# Two Helices Against a Helical Target: Reading an Interface One Replacement at a Time

## The two helices and what they face

The starting design is a minibinder of 66 residues: two helices joined by a serine-rich loop, laid side by side along the target's own helices. The target is a bAvd-like domain-containing protein from the PVC group.

Target sequence: MTTQPRPVLDIPIFHRIYDLYKLLHSYQTQIPKSERYTLWQKCENTTLALLEALIETSHQKGEDRAQTLYIISNKLDLLKVLIRLAKDTRTIDKPQYLEIQTVIQEVGRMIGGWIKSVPR

Starting design: SKREELEFLLRAFRDSFELLQEILEYMASSSSSSSSSERAAKALSRIIKTLEELAREIISVIRELA

Computed backbone of the complex, before any changes:
């Protein structure tokens, strides 16, 4: 066998965002229908967009990679707001909110490490 | 740049510290002790670790700028 593992799939930030999606999806059935296909779907889609952007940046270098990493950071900021909205609208409870935001902050720290690895 | 990295890390630290405060406020105000309390305690442990790692990275960047 000459297949190689995909490097982006083996890195910690990818695994953490992958776990974040699984966490969000695990709450889906408890989400009221009025928010399930609006607010919560946006949360899940934003997380999927992060995975997509991460795969894209794994093929980029220099300025393109730096730009994509800042786009990833902005999408993560959006996700923080969406999760706060979910808490404020009682779509999720406070413990769920805290758990999700904790994972989001872990991803945020890891983005810092990727910015460090990109020369300007 | 190192300045851009530092600005990002400081912002990440601020946001994580604010989340720590939210966790502590929840734990202090909660009268329930079961799974909600355990989940909050786990979140507390994770965010403290994140803050520790961010602090370490921030110090490293500051030393490179000096």
């Amino acid at each position: 066998m000459t297949t190689q593992p995909r490097p982006v799939l083996d890195i910690p930030i990818f695994h953490r965002i992958y776990d974040l999606y699984k966490l969000l999806h695990s709450y889906q059935t408890q989400i009221p229908k009025s928010e399930r296909y609006t607010l919560w779907q946006k949360c899940e889609n934003t997380t999927l967009a992060l995975l997509e952007a991460l795969i894209e940046t794994s093929h980029q270098k220099g300025e393109d990679r730096a730009q994509t990493l800042y786009i990833i950071s902005n999408k993560l900021d959006l996700l923080k707001v969406l999760i706060r909205l979910a808490k404020d609208t009682r779509t999720i409870d406070k413990p769920q909110y805290l758990e999700i935001q904790t994972v989001i902050q872990e991803v945020g720290r890891m983005i810092g490490g990727w910015i460090k690895s990109v020369p300007r | 740049s190192k300045r851009e990295e530092l600005e990002f890390l400081l912002r990440a630290f601020r946001d994580s510290f604010e989340l720590l405060q939210e966790i502590l406020e929840y734990m202090a105000s909660s009268s329930s002790s079961s799974s909600s309390s355990e989940r909050a305690a786990k979140a507390l442990s994770r965010i403290i670790k994140t803050l520790e790692e961010l602090a370490r990275e921030i110090i490293s960047v500051i030393r490179e700028l000096a």

How does it sit? Helix 1 begins near the target's G112, I115 and K116, passes Q105 at its middle, and ends on K94, P95 and L98. Helix 2 runs back the other way, from P95 and E99 past R109. Oily contacts mix with charged ones: the binder's E53 and E57 both pair with the target's R109.

Everything here is computed, not measured: the structures are predicted, and the binding calls rest on how their interfaces score. Each candidate is compared with the parent, the best design so far. It becomes the new parent only if it is predicted to be better; otherwise its replacements are dropped.

## The middle of the helices: Q105, R109 and K80

Are S16L and E53L tolerated together without loss of affinity? In the parent, S16, midway along helix 1, hydrogen-bonds to the target's Q105, while E53 on helix 2 packs on R109 and forms a salt bridge with it. No: predicted affinity is lost, by a large margin. Both leucines still pack on those same residues, but the hydrogen bond and the salt bridge are gone. Leucine can replace neither, which may explain the loss, though the pair can't tell us which replacement matters more.

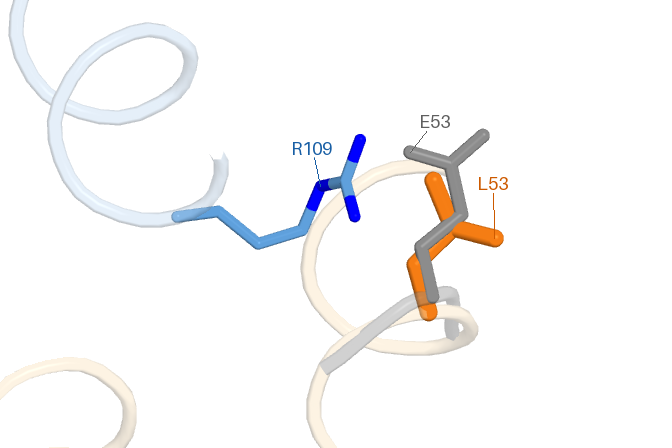
Close-up of E53L, with the old side chain gray, the new one orange and the target's R109 blue. Only one of the repeated predictions is pictured each time, with dashes for its possible hydrogen bonds; the description keeps to bonds found in a majority of the models.

Would D15E with E22D give a better binder than the parent? Both sit on helix 1. D15 pairs with the target's K80 despite nearby D77; E22 bridges to R84, and also hydrogen-bonds to and packs on Y97. No, the prediction is an equivalent binder. E15 repeats the old contacts, and D22 trades its partners for a salt bridge with K94 and packing on L98. Keeping the negative charge at both positions probably keeps the balance.

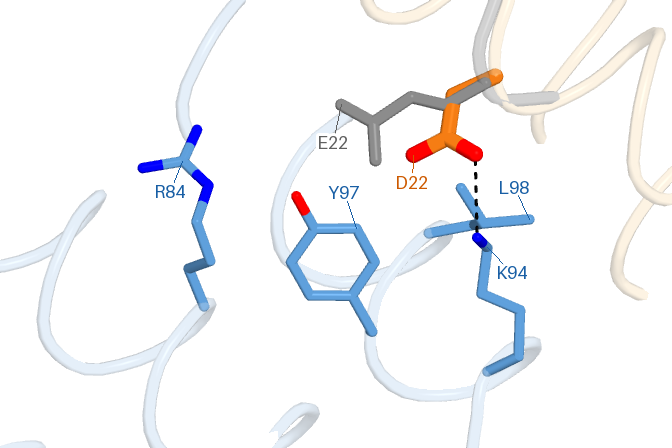
Close-up of E22D, with the target's R84, K94, Y97 and L98.

## The two ends: Y70 to K116, and K94 to L98

Do E5L and A43L improve binding, or are they a liability? E5, near the start of helix 1, packs only on the target's K116. A43, on helix 2, just grazes L98 and T102. The pair is predicted to improve binding, plainly, and becomes the parent. L5 now packs on G112, I115 and K116, and its backbone hydrogen-bonds to Y70; L43 settles on L98, E99 and T102. Larger nonpolar side chains likely bury more surface at both sites, but the two shares can't be separated.

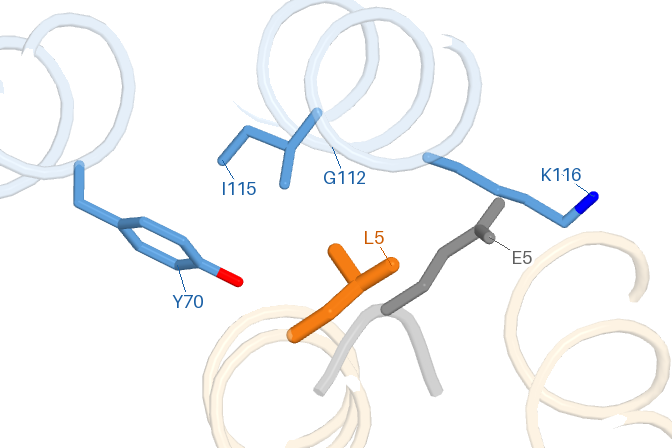
Close-up of E5L, with the target's Y70, G112, I115 and K116.

Are S1L and V61A tolerated without loss of affinity? S1, at the binder's very beginning, only brushes the target's Y70, while V61, late in helix 2, packs on K116. Yes, with predicted affinity unchanged. L1 gains packing on R65, A66 and I115, but A61 has no steady contact, and L5's backbone hydrogen bond to Y70 disappears. The gains and losses plausibly cancel.

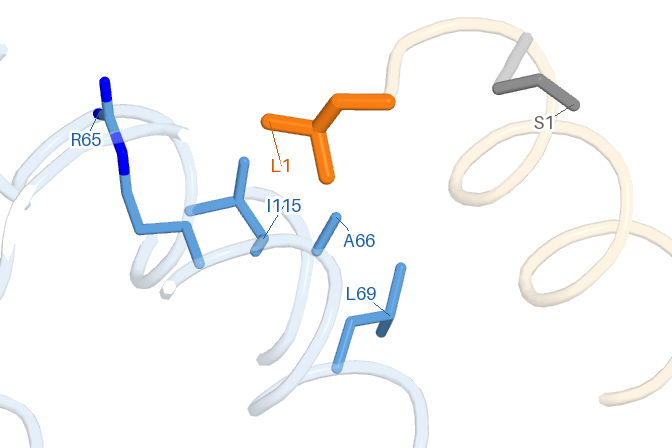
Close-up of S1L, with the target's R65, A66, L69 and I115.

Would L19V and S60V make a better binder? L19, on helix 1, packs on the target's Q101 and T102; S60, on helix 2, hydrogen-bonds to K116. No, an equivalent one is expected. V19 still packs, now on Q101 and Q105, whereas V60 merely grazes K116. Valine can't replace serine's hydrogen bond, so that bond seems to count for little here.

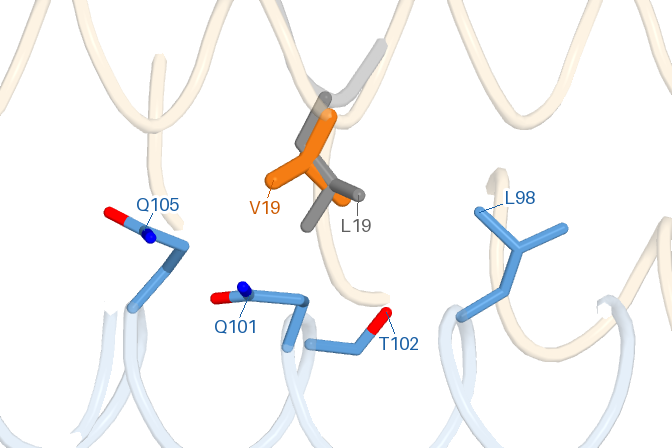
Close-up of L19V, with the target's L98, Q101, T102 and Q105.

Do F8T and I47H help, or are they a liability? F8, on the first stretch of helix 1, packs on the target's S73, I111 and G112. I47, on helix 2, packs on Q105. Neither: the pair is predicted to be neutral. H47 keeps its packing on Q105, but T8 makes only slight contact with Y70 and S73. Losing so much aromatic surface might be expected to hurt, and the contacts don't explain why it doesn't.

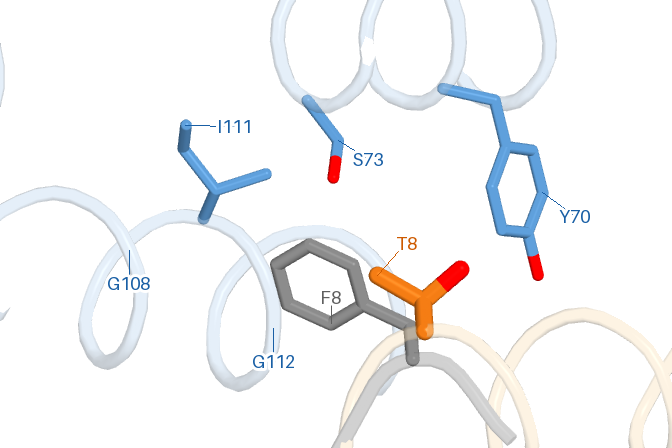
Close-up of F8T, with the target's Y70, S73, G108, I111 and G112.

Are R11F and Y26F tolerated without loss? R11, on helix 1, has no steady contact with the target. Y26, toward that helix's far end, packs on K94, P95 and L98. Yes, with modelled affinity unchanged. F11 also finds no steady partner, and F26 packs on the same three residues. The ring appears to do the work at position 26, with the hydroxyl adding little.

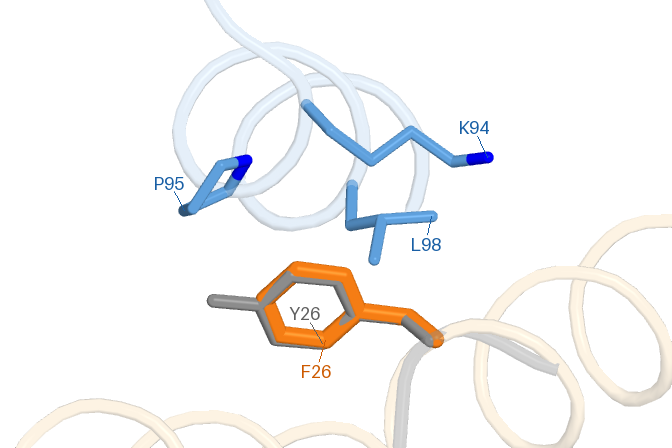
Close-up of Y26F, with the target's K94, P95 and L98.

Would A12E and L43I give a better binder? A12, on helix 1, barely meets the target's Q105, and L43 packs on L98, E99 and T102. No, the candidate is predicted to be equivalent. E12 gains a salt bridge with K80 and hydrogen bonds to Q105, but also lies near the like-charged D77, which may offset them. I43 keeps all of leucine's contacts, as a side chain of similar size and polarity might.

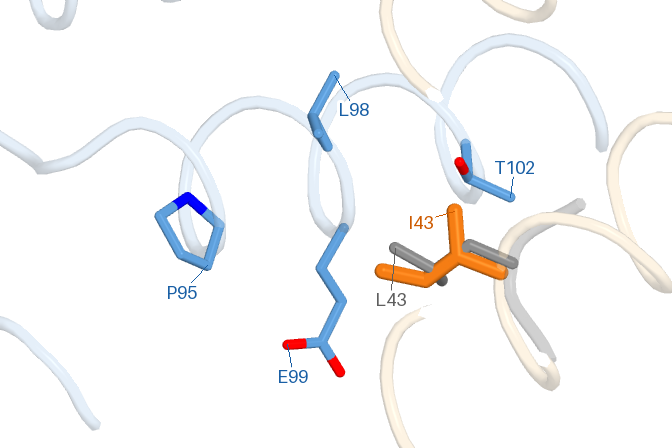
Close-up of L43I, with the target's P95, L98, E99 and T102.

## Q105 and R109, with the helix ends in view

Do A12T and S16Y improve binding, or are they a liability? These neighbors on helix 1 both face Q105: A12 lightly, S16 through a hydrogen bond. They are a liability, and a large one by prediction. Yet the new contacts look generous: T12 packs on R109, while Y16 packs on Q105 and hydrogen-bonds to the backbone of Q105 and E106. Elsewhere L5 loses its backbone hydrogen bond to Y70 and its packing on G112. The extra bulk may disturb how the helix sits, though which residue is responsible stays open.

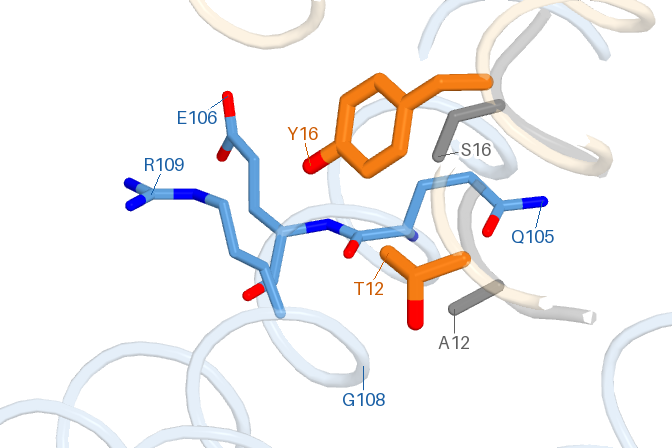
Close-up of S16Y and A12T, with the target's Q105, E106, G108 and R109.

Are E53T and S60E tolerated without loss of affinity? Both are on helix 2, where E53 packs on and bridges to the target's R109, and S60 hydrogen-bonds to K116. Yes, with predicted affinity unchanged. T53 still packs on R109 but gives up the salt bridge; E60 forms a new one with K116. One charge pair perhaps makes up for the other.

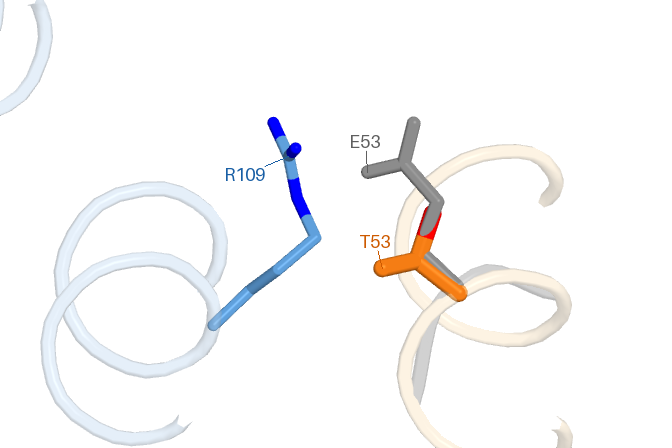
Close-up of E53T, with the target's R109.

Would E4I and V61A give a better binder? E4, at the start of helix 1, only skims the target's Y70, and V61 packs on K116. No, an equivalent binder is predicted. I4 makes just a light contact with L69, and A61 has none that is steady. A nonpolar side chain at position 4 seems to find little to pack against.

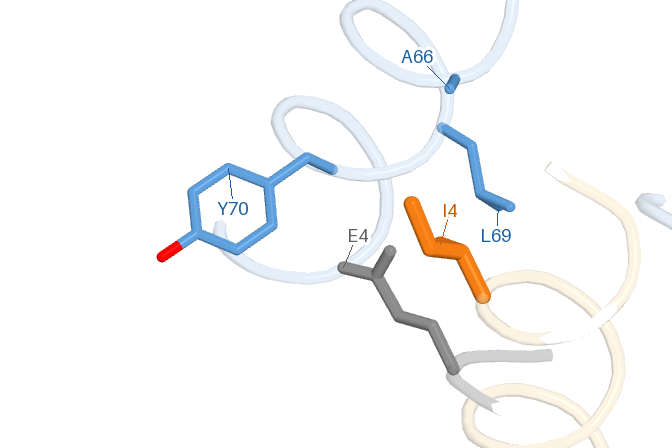
Close-up of E4I, with the target's A66, L69 and Y70.

Do D15E and I47S improve binding, or are they a liability? On helix 1, D15 bridges to the target's K80 close to D77; on helix 2, I47 packs on Q105. Neither; the model calls them neutral. E15 keeps the salt bridge, and S47 loses steady contact with the target. Isoleucine's packing on Q105 therefore looks dispensable.

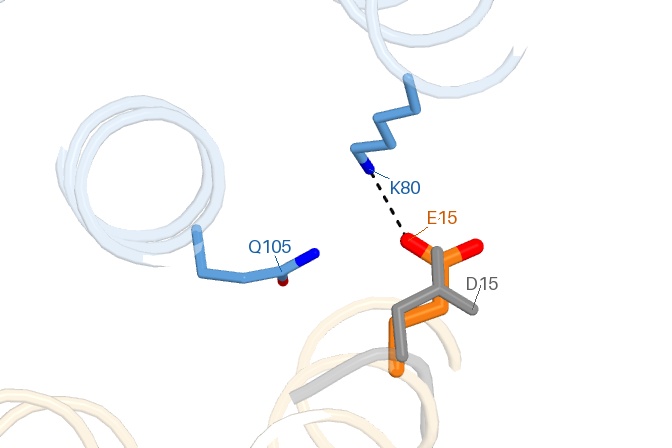
Close-up of D15E, with the target's K80 and Q105.

## The first turns of helix 1, and R109 across from them

Are E4R and F8Y tolerated without loss? E4 still only skims the target's Y70, and F8 packs on S73, I111 and G112. Yes, and predicted affinity even improves, plainly, so this candidate becomes the parent. R4 now hydrogen-bonds to Q67 and packs on Y70. Y8 keeps all the phenylalanine's packing, adds Y70, and hydrogen-bonds to the backbone of G108. Tyrosine offers both a ring and a polar group, which suits this mixed surface, but the credit belongs to the pair.

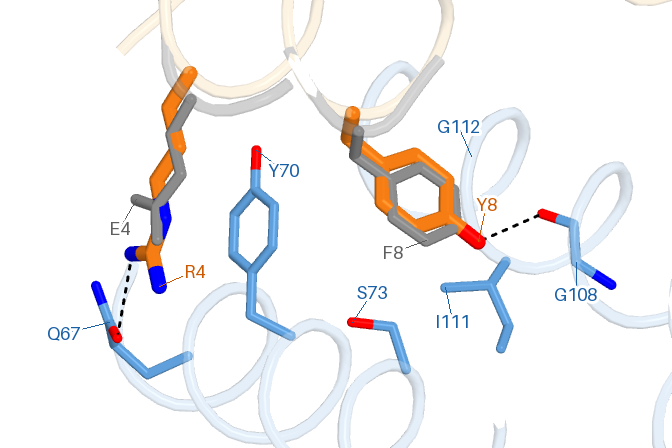
Close-up of F8Y and E4R, with the target's Q67, Y70, S73, G108, I111 and G112.

Would E53D and V61G give a better binder? E53 packs on and bridges to the target's R109, and V61 packs on K116, both from helix 2. No, the binder is expected to be equivalent. D53 preserves both interactions with R109, while G61 has no side chain to reach K116. The shorter acid apparently serves as well.

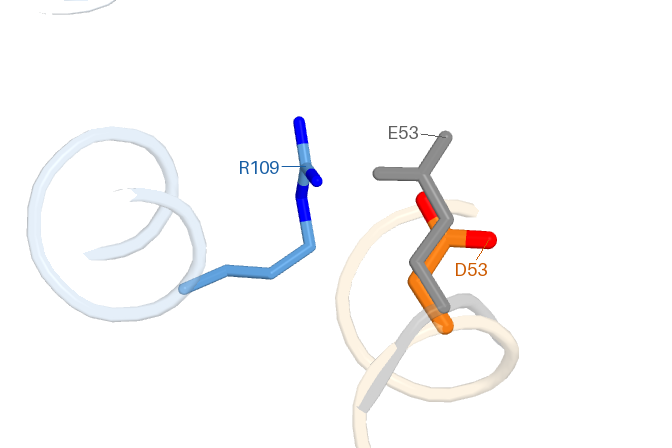
Close-up of E53D, with the target's R109.

Do L5E and Y8F improve binding, or are they a liability? L5 packs on the target's I115 and K116, with a backbone hydrogen bond to Y70; Y8 packs around Y70, S73, I111 and G112 and hydrogen-bonds to G108's backbone. They are a predicted liability, a plain one. E5 still packs on I115 and K116 but loses the backbone bond, and F8 loses both its hydrogen bond and Y70. Fewer polar contacts and a charge beside I115 could both contribute.

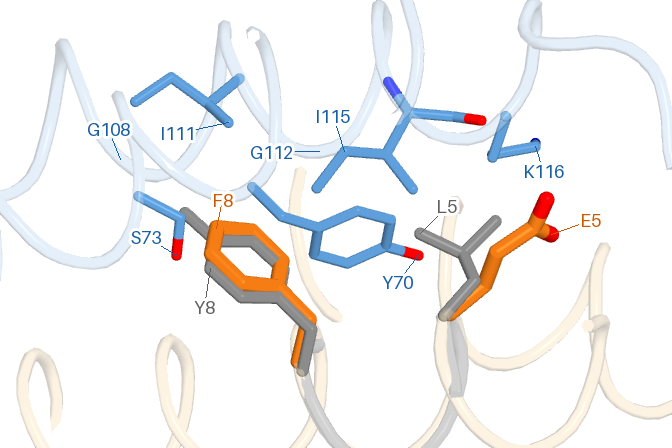
Close-up of Y8F and L5E, with the target's Y70, S73, G108, I111, G112, I115 and K116.

## The polar flanks: P95, R109 and D77

Are R39H and T50V tolerated without loss of affinity? R39, near the start of helix 2, barely reaches the target's P95 and Q96; T50, farther along, packs on Q105 and R109. Yes, with predicted affinity unchanged. H39 makes equally faint contact with P95 and E99, and V50 packs on Q105, E106 and R109. Valine is close to threonine in size, so packing probably carries over.

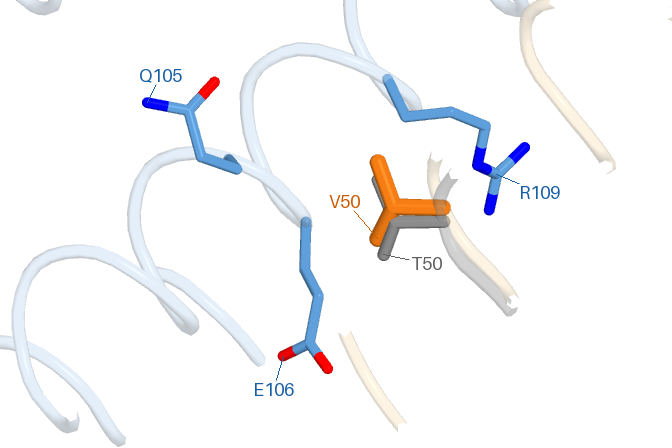
Close-up of T50V, with the target's Q105, E106 and R109.

Would D15R and E53D give a better binder? D15 pairs with the target's K80 near D77, and E53 holds R109. No, an equivalent one is predicted. R15 simply swaps roles, bridging to D77 and sitting near the like-charged K80, while D53 keeps its grip on R109. With both charges close by, either sign seems to find a partner.

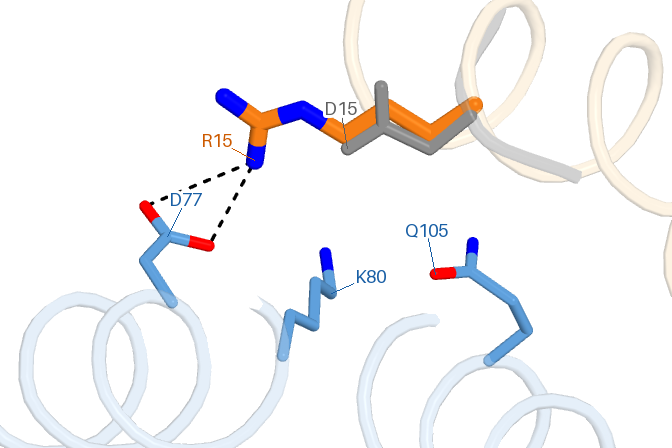
Close-up of D15R, with the target's D77, K80 and Q105.

The overall best is therefore the parent carrying E5L, A43L, E4R and F8Y, predicted to be far better than the starting design.

Final design: SKRRLLEYLLRAFRDSFELLQEILEYMASSSSSSSSSERAAKLLSRIIKTLEELAREIISVIRELA

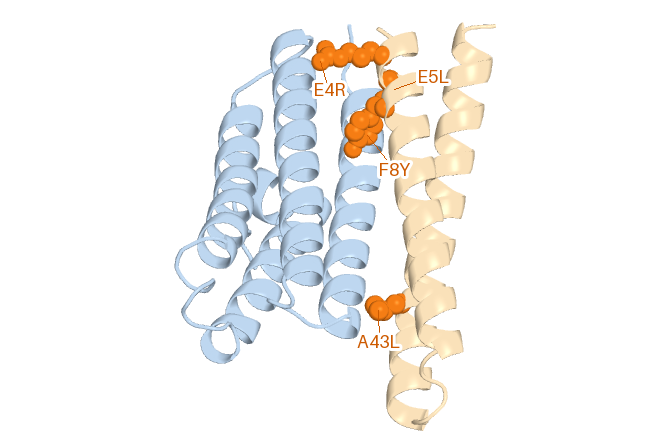
The whole final complex, target pale blue and binder pale orange, with the side chains that differ from the start as orange spheres.

## What this target wants from a binder

The predictions favor a helix 1 that opens with R4, L5 and Y8: a polar reach to Q67 and Y70, a nonpolar side chain by I115 and K116, and an aromatic ring with a hydroxyl near G108. Leucine at 5 and tyrosine at 8 arrive in improving pairs, and removing them together hurts, but neither is proven alone.

At position 16, keep serine. Leucine and tyrosine both appear in the candidates that fall furthest, so bulk beside Q105 looks risky, though each had a partner. At 26, an aromatic ring is enough; at 43, leucine or isoleucine covers L98 and T102.

Facing R109, an acid at 53 is the safe choice, and aspartate serves as well as glutamate. Threonine passes alongside a new charge pair at K116; leucine appears only in a failing pair. Position 15 accepts either charge, and positions 47, 60 and 61 tolerate much. Spend little effort there, and avoid assuming that more contacts mean a better predicted binder.